# Tuning a helical minibinder against a DUF1499 protein

How can a small helical protein cover a surface that mixes aromatic rings, nonpolar side chains and charges? Burying the greasy parts releases water, but covering a polar group costs energy unless it finds a new partner. This site on a DUF1499 domain-containing protein from Sphingobacterium, built from strands and loops, poses that problem.

Target sequence: MIKNHKPFRKAITITLSVIAILSLYELGRRNIGGFAGSYPFAETWTIHHPLEDVKLRLAKLHRISPNLFRDTASLQFTNAYSSDPSSQDRIDFYYADRDEYVQVIITSSWECDTCAEVALVSFTSRKNSTIRLMNRDFNWFANRREIQTFEDRILRHISED

Starting binder: MSEEAREDMEAFMKRFIEVGELPSEEEVQEFQELAKKNGLSSAQFFVYYYFLLIGVKEKRLNN

All structures here are computer models, and all binding effects are predicted from them rather than measured. Each mutant is built from and compared with the best design so far, called the reference. Mutated positions always belong to the binder, and their contact partners to the target.

## I to D at position 17, A to H at position 43, F to R at position 46

On the binder's third helix, A43 touches target E117 and hydrogen-bonds to it through the backbone, while F46 rests against target Y81, I105 and T107. I17, in the first helix, has no lasting contact. The predicted classification is affinity-reducing. No reliable binding geometry emerges, and blame cannot be divided among the mutations.

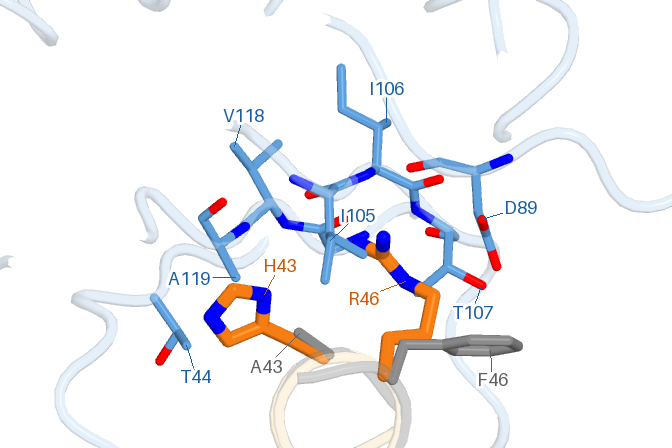
Mutations at 43 and 46, overlaid on the reference pose near target D89, I105 and E117, with old side chains gray, new ones orange and target residues blue. Dashes in these pictures mark polar contacts in a single prediction; the text goes by what most predictions agree on, which may be fewer bonds.

## S to K at position 42

S42 begins the third helix, hydrogen-bonding to the backbone of target S108 and W110 and, through its own backbone, to E117. If the binder takes on lysine here, its engagement will likely be impaired. The mutant cannot be placed confidently. In this setting, it may miss serine's short-reaching hydroxyl.

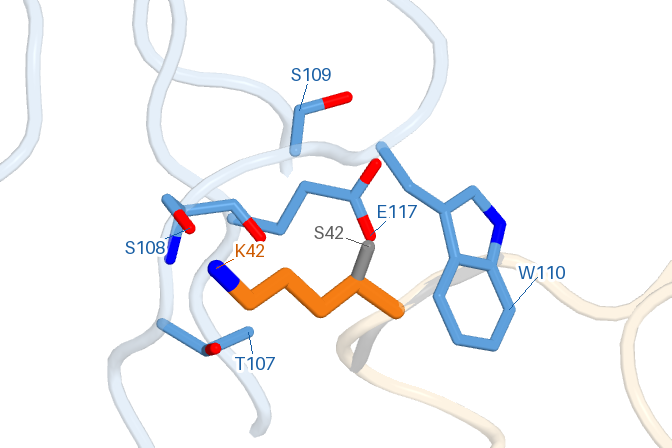
Lysine replacing S42, overlaid on the reference pose near target S108, W110 and E117.

## K to Y at position 14, S to Y at position 41, Q to E at position 44

The loop residue S41 hydrogen-bonds to target E117, Q44 grazes target P40, and K14 has no steady partner. Binding is predicted to be greatly diminished, with no dependable pose. Added bulk or negative charge near the acidic E117 could be responsible.

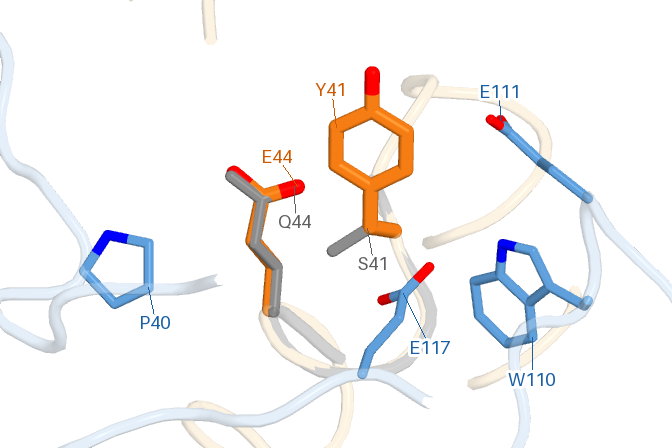
Mutations at 41 and 44, overlaid on the reference pose near target P40, W110 and E117.

## F to L at position 51

F51, in the third helix, lies against target V121 and L133. The modelled effect of leucine on binding is detrimental. The pose becomes uncertain, so we can only infer that this nonpolar patch prefers a broad ring.

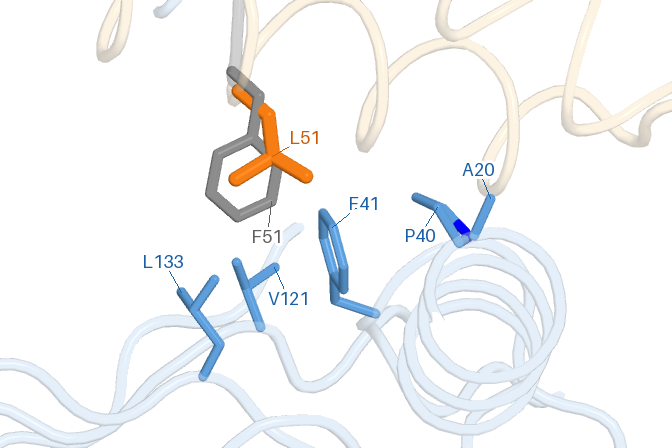
Leucine replacing F51 near target F41, V121 and L133.

## R to Q at position 6

From the first helix, R6 leans on target Y39. The takeaway for glutamine is that predicted binding deteriorates sharply, leaving no trustworthy pose. Arginine's flat, cationic tip pairs well with aromatic rings, which a shorter, neutral amide may fail to match.

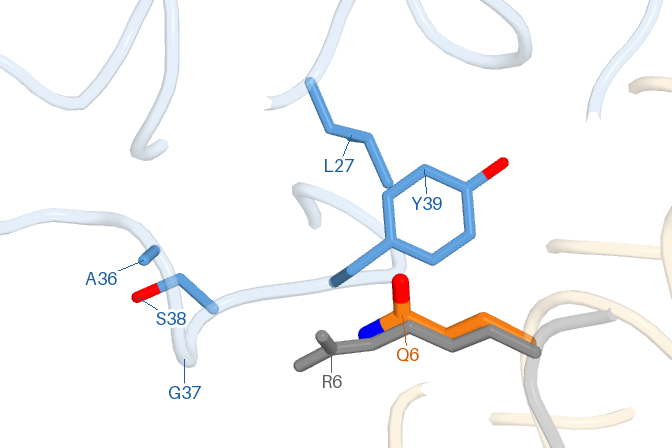
Glutamine replacing R6, overlaid on the reference pose near target S38 and Y39.

## F to L at position 45

F45, in the third helix, meets target W110. The leucine mutant is classified computationally as affinity-reducing, and its placement is unresolved. Ring-to-ring contact with tryptophan may offer something that hydrophobicity alone does not.

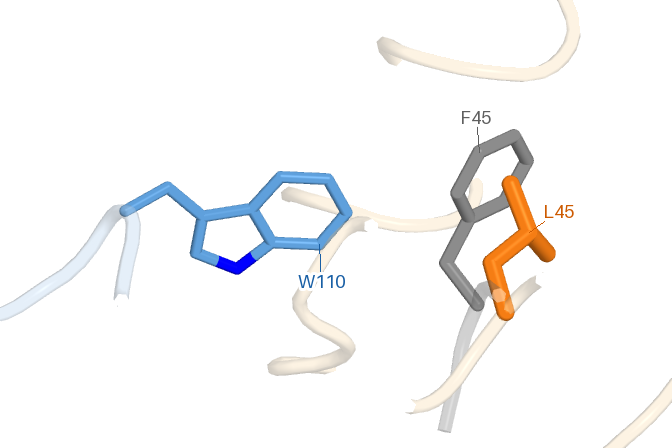
Leucine replacing F45, overlaid on the reference pose beside target W110.

## F to E at position 45, L to P at position 61, N to S at position 62

F45 contacts target W110, whereas L61 and N62, near the binder's end, have no steady partners. With these mutations, engagement will likely be severely impaired. No convincing pose appears. Losing the ring again is a plausible cause, though proline could also disturb the helix.

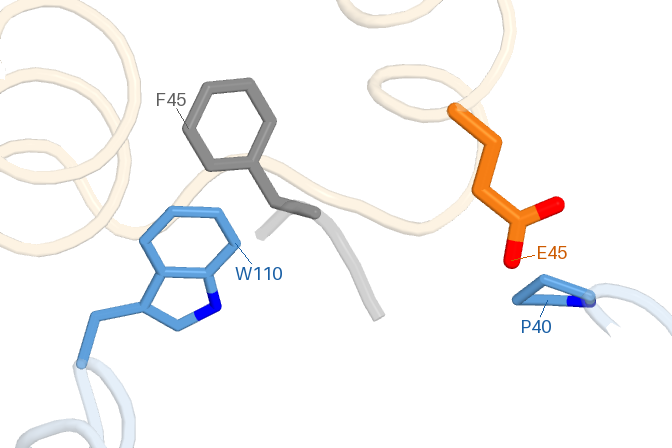
Glutamate replacing F45, overlaid on the reference pose near target P40 and W110.

## F to K at position 46

Here lysine replaces the ring that rests on target Y81, I105 and T107. Predicted binding is greatly enhanced, and this mutant becomes the reference.

K46 still lies along I105 and T107 but also forms a salt bridge with target D89. The binder shifts, and its E10 leaves target Y39. Lysine probably suits this mixed patch because its hydrocarbon stem covers nonpolar surface while its tip pairs with the acid. Arginine is also positive, but its earlier test included other mutations and says little about charge.

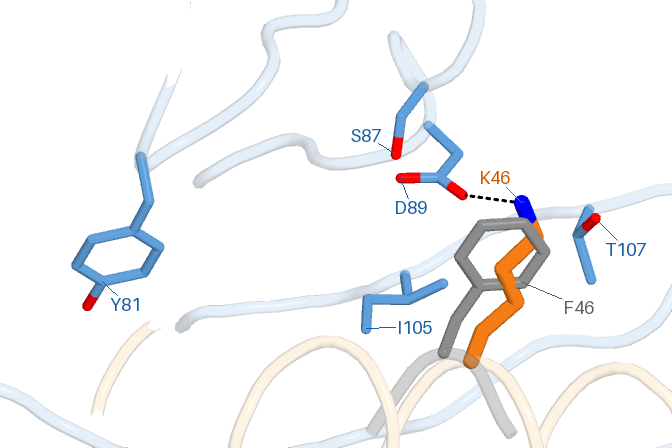
Lysine replacing F46 near target Y81, D89, I105 and T107.

## K to L at position 36

K36, in the second helix, touches target W110. The computed effect of leucine on binding is strongly detrimental. L36 still touches W110, so the contacts do not explain the drop. Losing an attraction between the positive charge and the ring is one possibility.

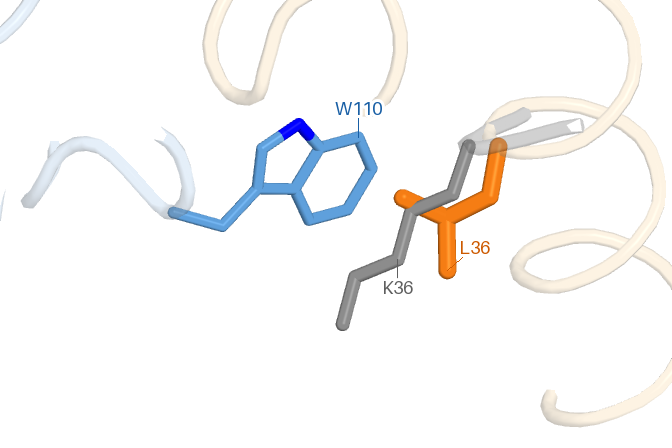
Leucine replacing K36 beside target W110.

## Q to K at position 32, Y to I at position 50, I to L at position 54

Q32 contacts target W110, Y50 covers target R90 and I105, and I54 meets target Y81. The prediction is that binding deteriorates badly. In a shifted pose, K32 keeps W110, but I50 loses R90 and L54 only brushes Y81. Thinner coverage by the third helix may be the cause, though no mutation is isolated.

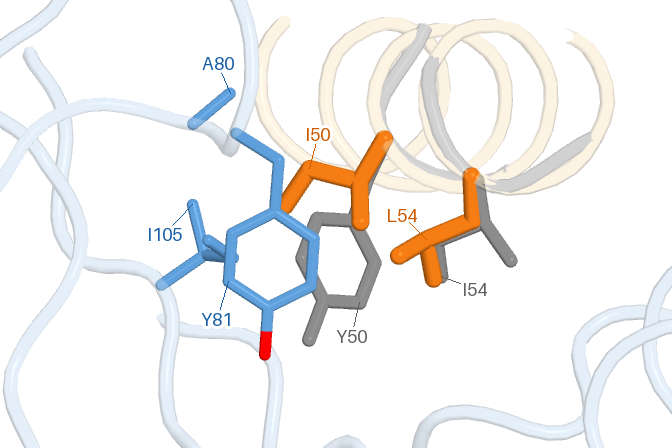
Mutations at 50 and 54 near target Y81 and I105, with the old binder overlaid on the new pose.

## S to D at position 41

Aspartate replaces the serine that hydrogen-bonds to target E117. The predicted classification is strongly affinity-reducing, without a credible pose. Neighboring carboxylates would repel, and together with the earlier tyrosine mutant, this suggests the loop prefers something small and neutral.

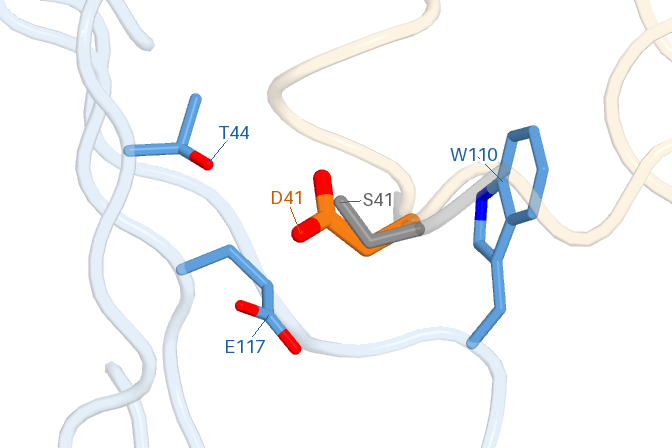
Aspartate replacing S41 near target T44, W110 and E117.

## R to Y at position 6, Y to L at position 50, F to M at position 51

R6 touches target Y39, Y50 touches R90 and I105, and F51 touches V121 and L133. If the binder takes on these mutations, engagement will likely be impaired.

The pose moves: Y6 meets target S38, M51 turns to target F41, and L50 makes only glancing contacts. Binder Q44 gains contact and a backbone hydrogen bond with target Y39, apparently too little to offset the losses.

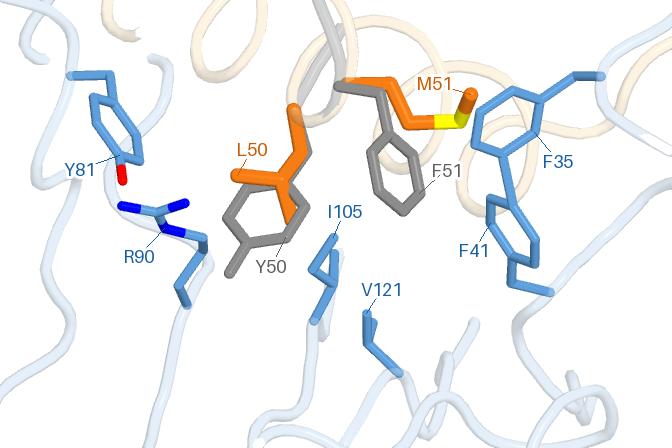
Mutations at 50 and 51 near target F41, R90 and V121, with the old binder overlaid on the new pose.

## L to F at position 40

The loop residue L40 hydrogen-bonds to target W110 through its backbone. Predicted binding is essentially unaffected by phenylalanine, and the reference stays. F40 only skims W110, while binder F51 gains contact with target Y39. The changes may cancel, or the hydrogen bond may matter little.

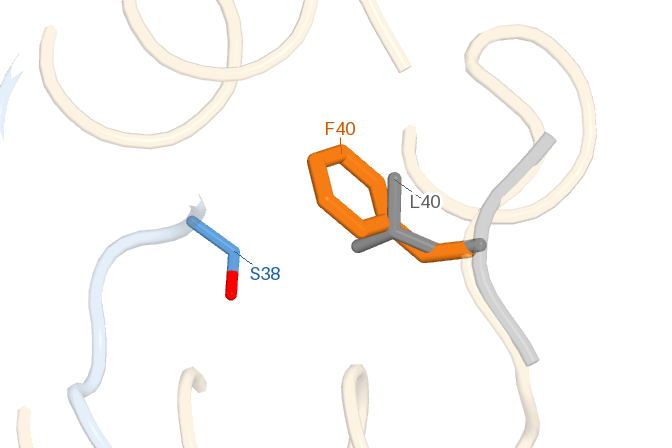
Phenylalanine replacing L40 near target S38.

## K to W at position 46

K46 pairs with target D89 and lies along I105 and T107. The modelled effect of tryptophan on binding is detrimental. W46 contacts target Q88 and hydrogen-bonds to T107, but loses D89 and I105. As with phenylalanine, a ring seems a poor substitute for the charge pair.

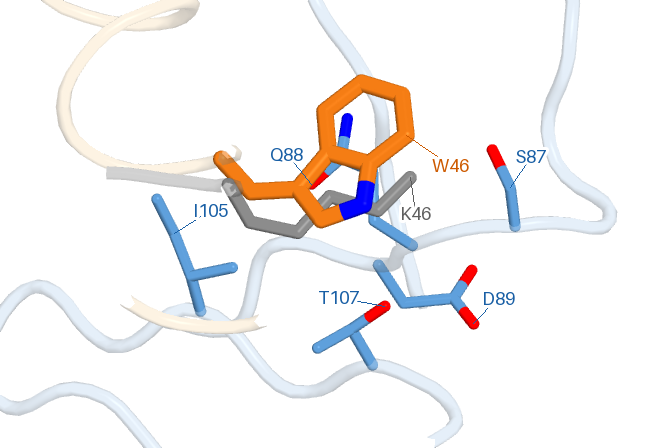
Tryptophan replacing K46 near target Q88, D89 and T107.

## L to N at position 22, S to K at position 42, I to K at position 54

L22 sits in a loop without steady target contact, S42 bonds to target S108, W110 and E117, and I54 touches target Y81. The takeaway is that predicted binding improves, and all three mutations enter the reference.

K42 lies against T107 and W110, hydrogen-bonds to S108 and keeps its backbone bond to E117. K54 still touches Y81, and N22 has no steady partner. Binder L40 and S41 lose their hydrogen bonds to the target. No single mutation can claim the gain. Lysine at 42 fared poorly in the starting design, so its value may depend on K46 or its companion mutations.

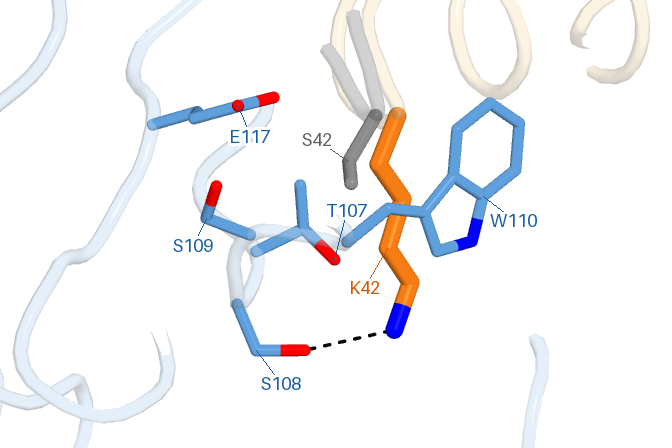
Lysine replacing S42 near target T107, S108, W110 and E117.

## K to S at position 42, K to M at position 46, K to I at position 54

K42 engages target T107, S108, W110 and E117, K46 pairs with target D89, and K54 touches target Y81. This mutant's predicted classification is affinity-reducing.

The pose shifts and the original hydrogen bonds from binder positions 40 to 42 return, but Y50 and I54 both lose Y81. M46 touches Y81, D89, I105 and T107, yet cannot form a salt bridge. That fits a need for charge at 46, although the two reversions may contribute.

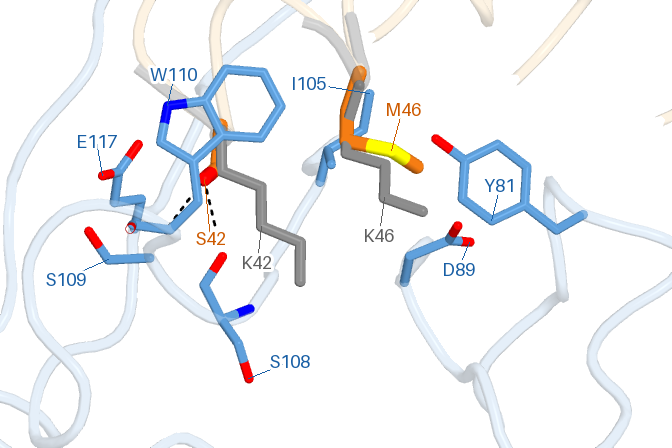
Mutations at 42 and 46 near target D89, S108, W110 and E117.

## The resulting design

The best design carries L to N at position 22, S to K at position 42, F to K at position 46 and I to K at position 54. Its modelled interface is confident, and it is predicted to bind far better than the start.

Final binder: MSEEAREDMEAFMKRFIEVGENPSEEEVQEFQELAKKNGLSKAQFKVYYYFLLKGVKEKRLNN

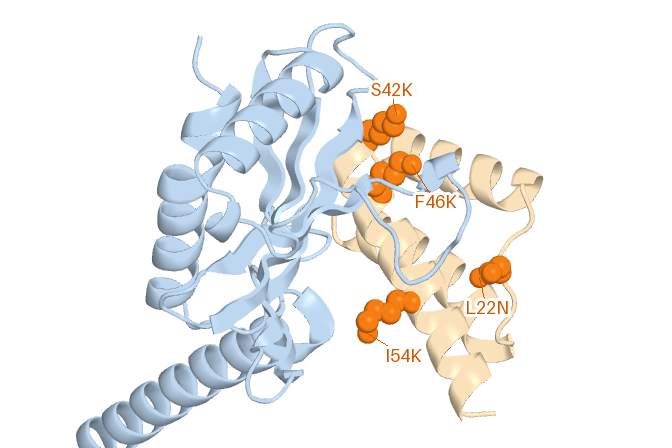
The final complex, with the target pale blue, the binder pale orange and the mutated side chains as orange spheres.

## What this target wants

The predictions favor a third helix that combines charge with aromatic coverage. The clearest preference is lysine at 46, reaching across target I105 and T107 to D89. Rings are favored at 45 against target W110, at 51 against target V121 and L133, and, on less direct evidence, at 50 beside target R90.

The models also favor keeping the long, positive R6 and K36 beside target Y39 and W110. Lysines at 42 and 54 are supported only in combination, while position 40 tolerates leucine or phenylalanine. The predictions argue against an acid at 41 near target E117, uncharged residues at 46, and trading the interface rings for aliphatic side chains.